Antibody Fv design against a (2Fe-2S) ferredoxin domain-containing protein

Target, from Actinomycetes: MSGPEVVVLLCRGCYCGTRDKHPQVDHDQQEQVLEAAADAHPGLELRVVDCLDECDRSNVAVLRRPSAPPRERDTWLGGFLTERATAALVMWAEAGGDGPLPDALAGLRFRHLPPRRRARG

Starting Fv, with heavy chain (HC) and light chain (LC) each numbered sequentially: VH: EVQLQQSGTVLARPGTSVKMSCKASGYTPPYYFIHWVKQRPGQGLEWIGSIYNSGSDINYKQKFKGKAKLTAVTSASTAYMEVNSLTNEDSAVYYCTRGRYYGIPEYWGQGTLVTVSA VL: DIQMTQTTSSLSASLGDRVTIGCRASQDIGKMLNWYQQKPDGAVRLLIYYASKLHSGVPSRFSGSGSGTHFSLTISNLEQEDIGTYFCHQGWSEPFTFGSGTKLEIK

Modelled complex:
Amino acid sequence: MSGPEVVVLLCRGCYCGTRDKHPQVDHDQQEQVLEAAADAHPGLELRVVDCLDECDRSNVAVLRRPSAPPRERDTWLGGFLTERATAALVMWAEAGGDGPLPDALAGLRFRHLPPRRRARG
Amino acid sequence: EVQLQQSGTVLARPGTSVKMSCKASGYTPPYYFIHWVKQRPGQGLEWIGSIYNSGSDINYKQKFKGKAKLTAVTSASTAYMEVNSLTNEDSAVYYCTRGRYYGIPEYWGQGTLVTVSA
Amino acid sequence: DIQMTQTTSSLSASLGDRVTIGCRASQDIGKMLNWYQQKPDGAVRLLIYYASKLHSGVPSRFSGSGSGTHFSLTISNLEQEDIGTYFCHQGWSEPFTFGSGTKLEIK
Repeated sequence: MSGPEVVVLLCRGCYCGTRDKHPQVDHDQQEQVLEAAADAHPGLELRVVDCLDECDRSNVAVLRRPSAPPRERDTWLGGFLTERATAALVMWAEAGGDGPLPDALAGLRFRHLPPRRRARG
Repeated sequence: EVQLQQSGTVLARPGTSVKMSCKASGYTPPYYFIHWVKQRPGQGLEWIGSIYNSGSDINYKQKFKGKAKLTAVTSASTAYMEVNSLTNEDSAVYYCTRGRYYGIPEYWGQGTLVTVSA
Repeated sequence: DIQMTQTTSSLSASLGDRVTIGCRASQDIGKMLNWYQQKPDGAVRLLIYYASKLHSGVPSRFSGSGSGTHFSLTISNLEQEDIGTYFCHQGWSEPFTFGSGTKLEIK
């Protein structure tokens, strides 16, 4: 059995998904929508993770295409807070995550720089 | 079976407001958007805006900001649109449509005809 | 705003025909393209979503294709009930936009 076509990594640590930082957001509903999508679509997997080291941008999600070229595997989304952003991510992930980024997500995209960048000089 | 029942025909005078309704019946998933779409006589379809079923996350096409107001009552499975300061250009059929996927209106109401005349 | 162009405004065909309706987007929308049928009485229904996926309850004689900027809807084995106006729709970018429609008549 092959692995998933698309993986959604949902951050639920470092203030992501907490009332402390985003008290008006229904974080549990956001997770439930994503979980329901993964349950309904065999090619889509949800991974709830503790921390993605981008807490200043909370809430953070990553759409991962495991079979994509290494530099294109991950799309990083910050400020991932609204129902329309959640629904847009579901739609895009079910489509394979390989088309142009839906407009509802475009302003949320950011470039993640791994902590080991300084070691490379 | 999903059905969206819209309120009936409105005959209105210029300068007044109309509030129309869109009630979902049959199976209603817990998470969906209601979109509103305008069609003037003999013309195409124009997206007005969207609202999440809880009444949050409201988005408007720019030309309808301040002109249309979207609301929702979750316990009644009903969304509303109010159009203010009516003119002849507001004479149209107004559709509501439901979509779980934000960019995909799935099920459509029968339309509400609004006629504005002096 | 993304312009959706349907160059054919009306067409007339016979029962059993195969017809193809085109739609062009003013920029790359991936596969975020839907097709709708509006019956003469005004009723609107989704036929095809995500460019090629058949919506539940829609006859298999309807099919869609394309990605990027060029899309088509094909109706095989045309039936009397297929009379109406067909609209393409992009769901990629707000404001969401429709093509101007292609009215289909049966001879």

The structures and all effects on binding described here are computed, not measured.

1. HC F33L is predicted to bind far worse. In the starting design, HC F33 lies against target E83, R84 and A87. The mutant cannot be placed reliably on the target, so its contacts are unknown, but leucine may be too small to replace the flat ring. The starting sequence remains the working design.

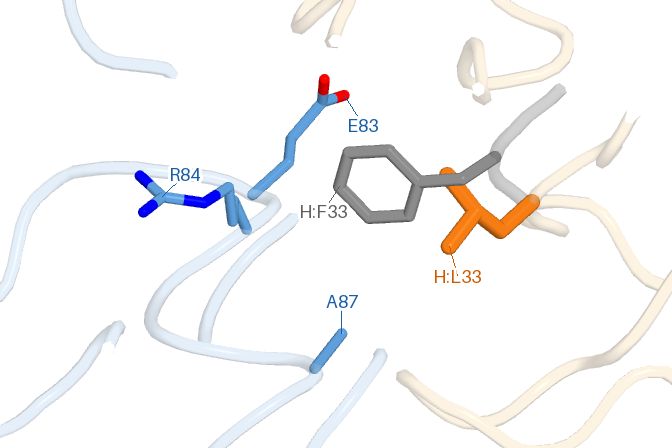
HC F33L with target E83, R84 and A87; close-ups show the old side chain in gray, the new in orange and target residues in blue. Throughout, dashed lines are the polar contacts of just the one model drawn; the description keeps to bonds found in a majority of the models.

2. HC D57W is predicted to diminish binding sharply. Although close to the like-charged target E83, HC D57 hydrogen-bonds to the backbone of E83 and R84 and rests against R84. The mutant's binding geometry is uncertain; a bulky indole probably cannot stand in for this small polar anchor. D57 stays.

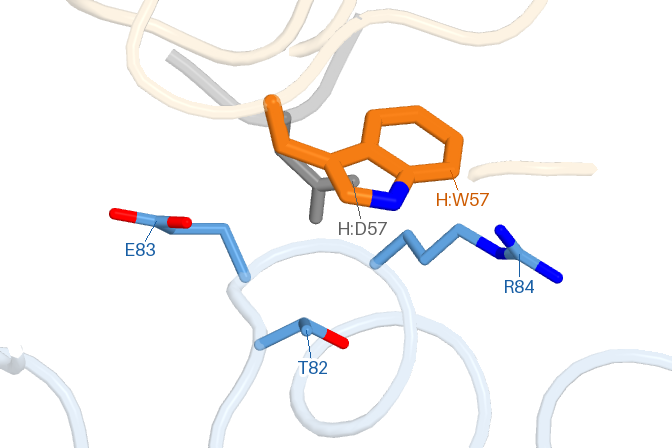
HC D57W, overlaid on the earlier design's pose, with target T82, E83 and R84.

3. LC M32F is predicted to bind better. The methionine contacts target M91 and W92, and phenylalanine keeps both while reaching A95 and P102. A broad, rigid ring seems to cover this nonpolar patch more fully than a flexible chain. The substitution enters the working design.

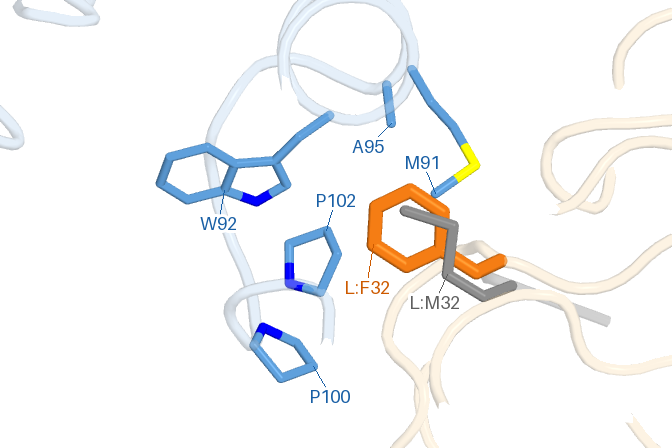
LC M32F with target M91, W92, A95, P100 and P102.

4. LC E94V is predicted to diminish binding. The glutamate forms a salt bridge with target R84, whereas valine only grazes target D103. HC D57 picks up a salt bridge to R84, apparently without making up the loss, and LC Y50 loses contact with target E94. The LC glutamate is retained.

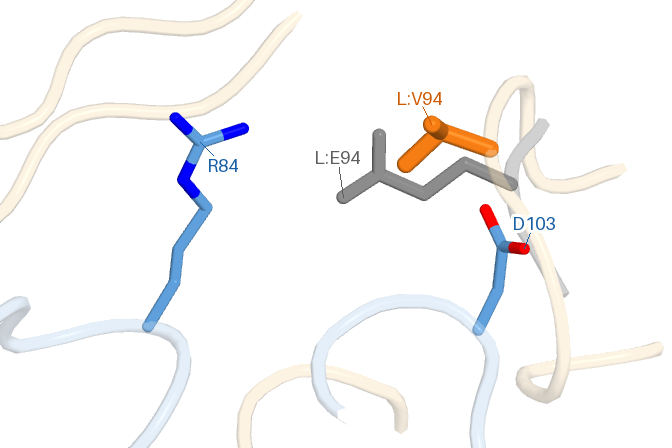
LC E94V with target R84 and D103.

5. HC Y102F is predicted to boost binding. The tyrosine sits against target R84 and A87; without the hydroxyl, the ring also meets A88, M91 and A104, suggesting that this site prefers a nonpolar tip. Target R84 gains hydrogen bonds from HC S50 and D57 and a salt bridge from D57, while LC F32 loses target P102. The mutant becomes the working design.

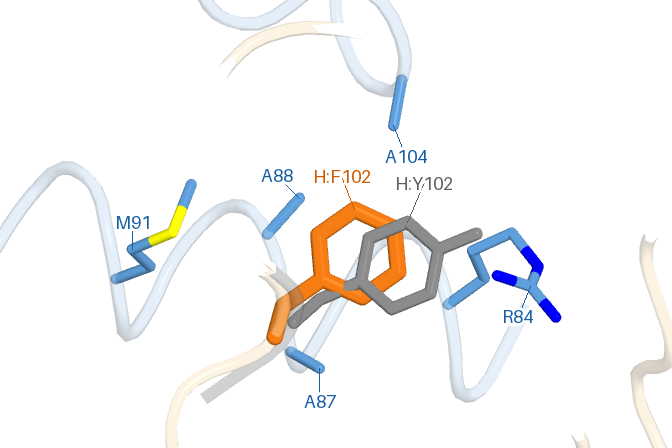
HC Y102F with target R84, A87, A88, M91 and A104.

6. LC W92I is predicted to bind better. The tryptophan lies along target loop residues P100, L101 and P102, hydrogen-bonding to the backbone of P100 and L101. Isoleucine gives up that bonding but covers the same residues, and its backbone pairs with target D103. A compact side chain may fit the loop more easily, though the contacts alone do not explain the gain. I92 is carried forward.

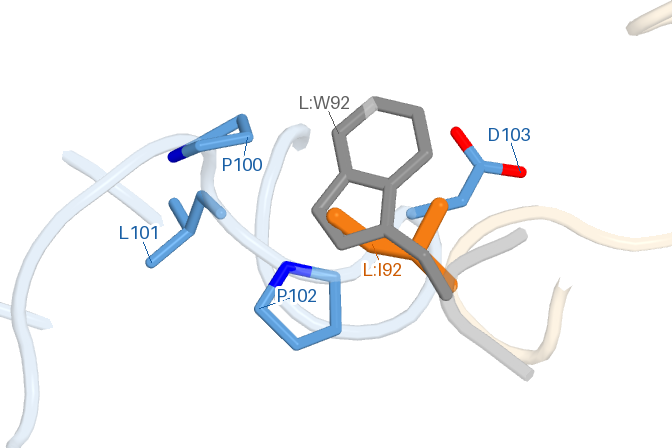
LC W92I with target P100, L101, P102 and D103.

7. LC I29L leaves predicted binding about the same. Either isomer only brushes target P100, so the change in branching probably has little to act on. The working design keeps I29.

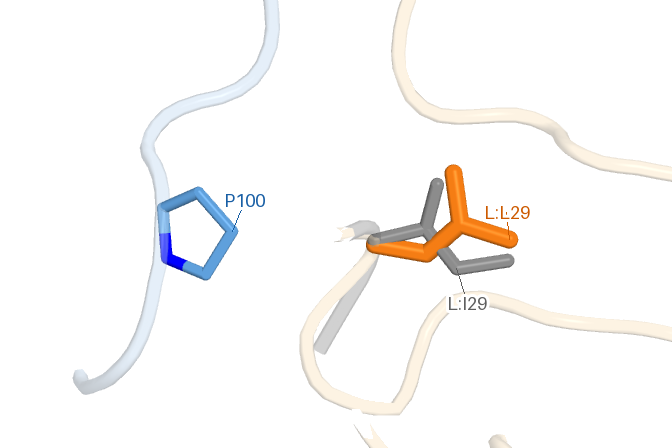
LC I29L with target P100.

8. With HC Y52D, the Fv is predicted to bind worse. The tyrosine hydrogen-bonds to target Q29 and leans on Q29 and E83. Aspartate loses these contacts and puts a negative charge near E83, a likely source of repulsion. Neighbors shift too: HC P30 and Y31 gain some packing, but the hydrogen bonds from HC Y31 to target Q32 and HC S50 to target R84 disappear. Y52 is kept.

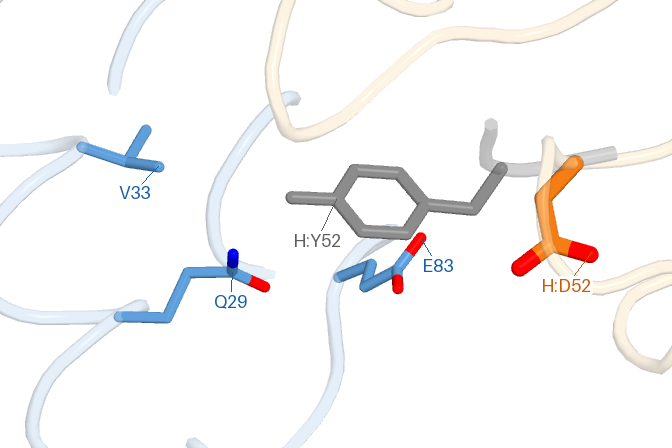
HC Y52D with target Q29, V33 and E83.

9. HC Y31H makes little difference to predicted binding. Histidine preserves the packing against target Q29 and V33 but lacks the tyrosine's hydrogen bond to Q32, and HC D57 loses its bond to the target E83 backbone. Ring packing may matter more here than the hydroxyl. The substitution is not adopted.

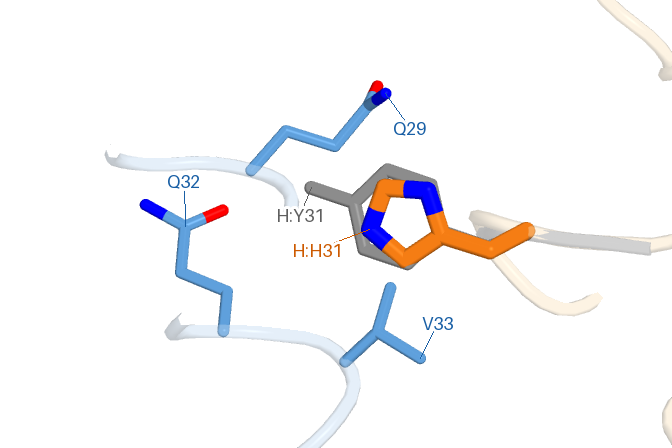
HC Y31H with target Q29, Q32 and V33.

10. For HC I58V, binding is predicted to be essentially unchanged. Both side chains make only glancing contact with target R84. Nearby, HC S50 gains a backbone hydrogen bond to R84, while HC D57 loses bonds to target E83 and R84. The working design keeps I58.

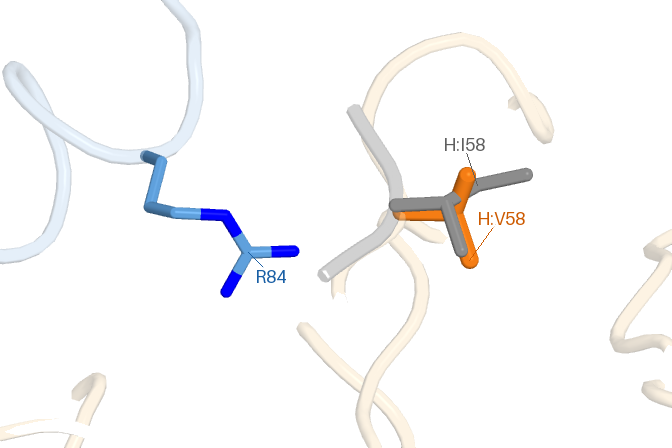
HC I58V with target R84.

11. LC Y50L is predicted to bind about as well as the working design. The tyrosine covers target M91, E94 and A95 and hydrogen-bonds to E94; leucine retains only the packing on E94 and A95. Among other shifts, HC I104 meets target M91 and LC K53 bonds to the target E94 backbone, which may compensate. Y50 stays.

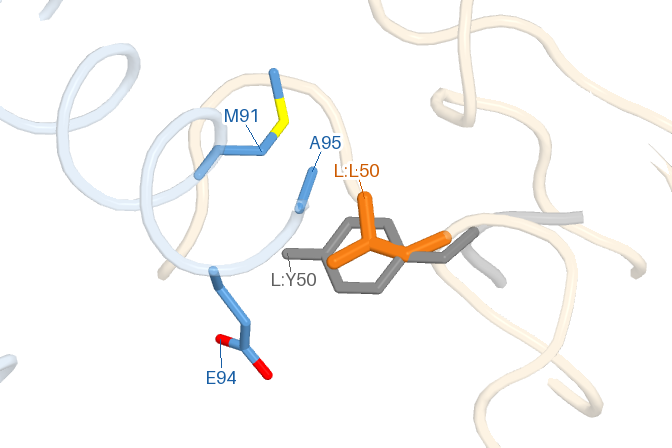
LC Y50L with target M91, E94 and A95.

12. HC I104E has no clear effect on predicted binding. Isoleucine scarcely reaches target M91, while the longer glutamate rests against it. HC F102 gains packing, but HC S50, Y52 and D57 lose hydrogen bonds, so the changes may cancel. The mutant is set aside.

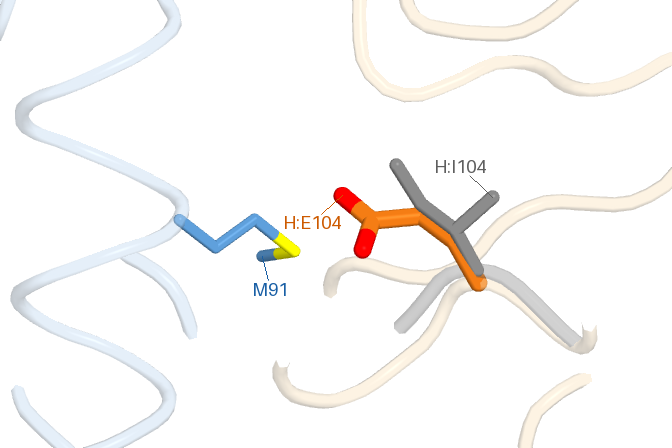
HC I104E with target M91.

13. LC Y50I is predicted to leave binding roughly level. Like leucine, isoleucine stays against target E94 and A95 while losing M91 and the hydrogen bond to E94, and HC I104 again meets target M91. Together, these mutants suggest that nonpolar bulk suffices here. The working design is unchanged.

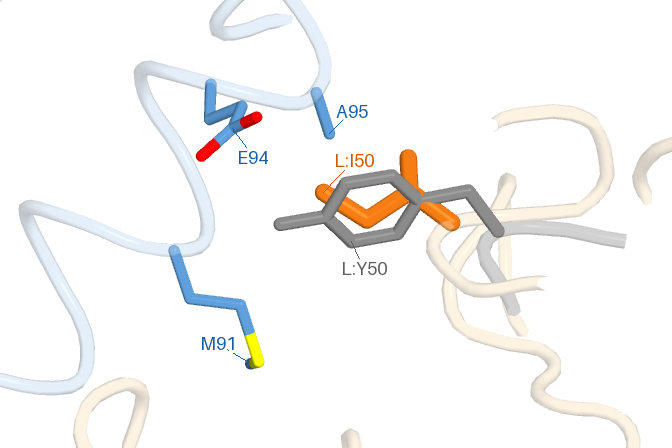
LC Y50I with target M91, E94 and A95.

14. LC F32D is predicted to bind far worse. The ring's packing on target M91, W92 and A95 gives way to marginal contact with M91 and A95, and LC K31 loses its hydrogen bond to the target A95 backbone. A short, charged side chain likely leaves this hydrophobic patch poorly covered, consistent with the preference for phenylalanine over methionine. F32 is retained.

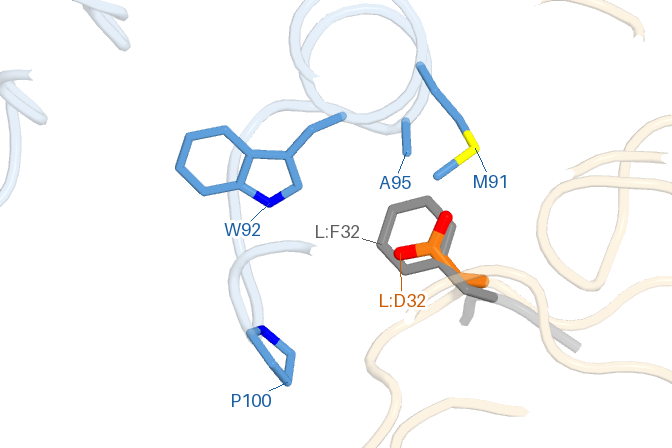
LC F32D with target M91, W92, A95 and P100.

15. HC S50F is predicted to diminish binding. Serine hydrogen-bonds to target R84, whereas phenylalanine only presses against it. HC F102 gains packing, but HC Y52 loses target Q29 and HC F33 loses target E83, suggesting that the ring crowds its neighbors. S50 stays.

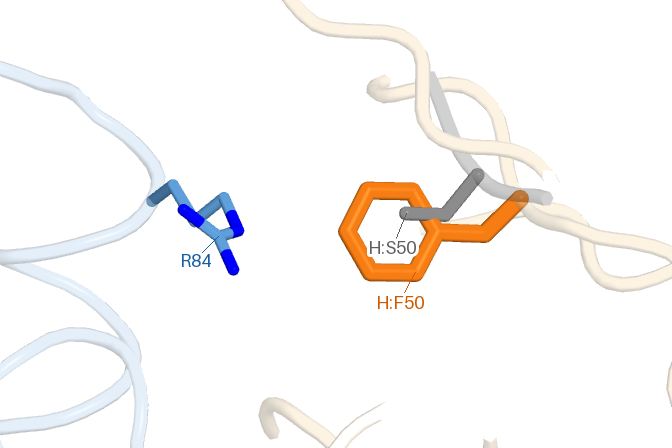
HC S50F with target R84.

The best design combines LC M32F, HC Y102F and LC W92I. It has a confidently modelled interface and is predicted to bind far better than the starting Fv.

Final sequence: VH: EVQLQQSGTVLARPGTSVKMSCKASGYTPPYYFIHWVKQRPGQGLEWIGSIYNSGSDINYKQKFKGKAKLTAVTSASTAYMEVNSLTNEDSAVYYCTRGRYFGIPEYWGQGTLVTVSA VL: DIQMTQTTSSLSASLGDRVTIGCRASQDIGKFLNWYQQKPDGAVRLLIYYASKLHSGVPSRFSGSGSGTHFSLTISNLEQEDIGTYFCHQGISEPFTFGSGTKLEIK

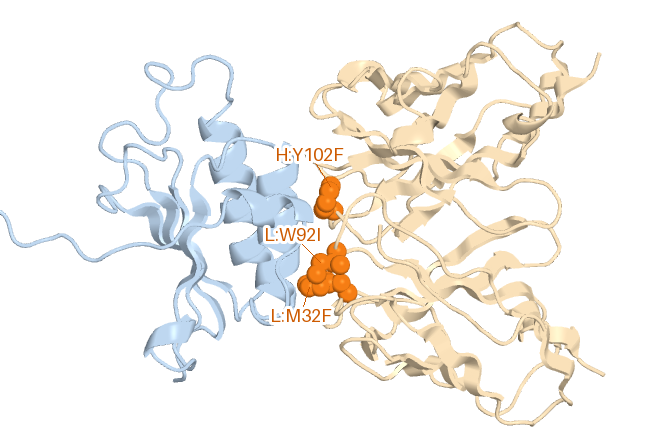
The final complex, with the target in pale blue, the binder in pale orange and side chains that differ from the start as orange spheres.

Around target E83 and R84, the predictions favor a polar network flanked by aromatic rings. LC E94 and HC D57 supply negative charge for the arginine, and HC S50 supplies a small hydrogen-bonding partner. HC F33 covers target E83, R84 and A87, while HC Y52 spans target Q29 and E83.

Elsewhere they favor well-fitted hydrophobic side chains: phenylalanine at HC 102 against target A87 and A88, phenylalanine at LC 32 against target M91, W92 and A95, and isoleucine at LC 92 along target P100 to P102. HC 31, 58 and 104 and LC 29 and 50 tolerate the substitutions tried, without predicted gain.

The changes to avoid, according to the predictions, are bulky rings at HC 50 or 57, leucine at HC 33, loss of the acid at LC 94, and aspartate either at HC 52 beside target E83 or at LC 32 on the hydrophobic patch.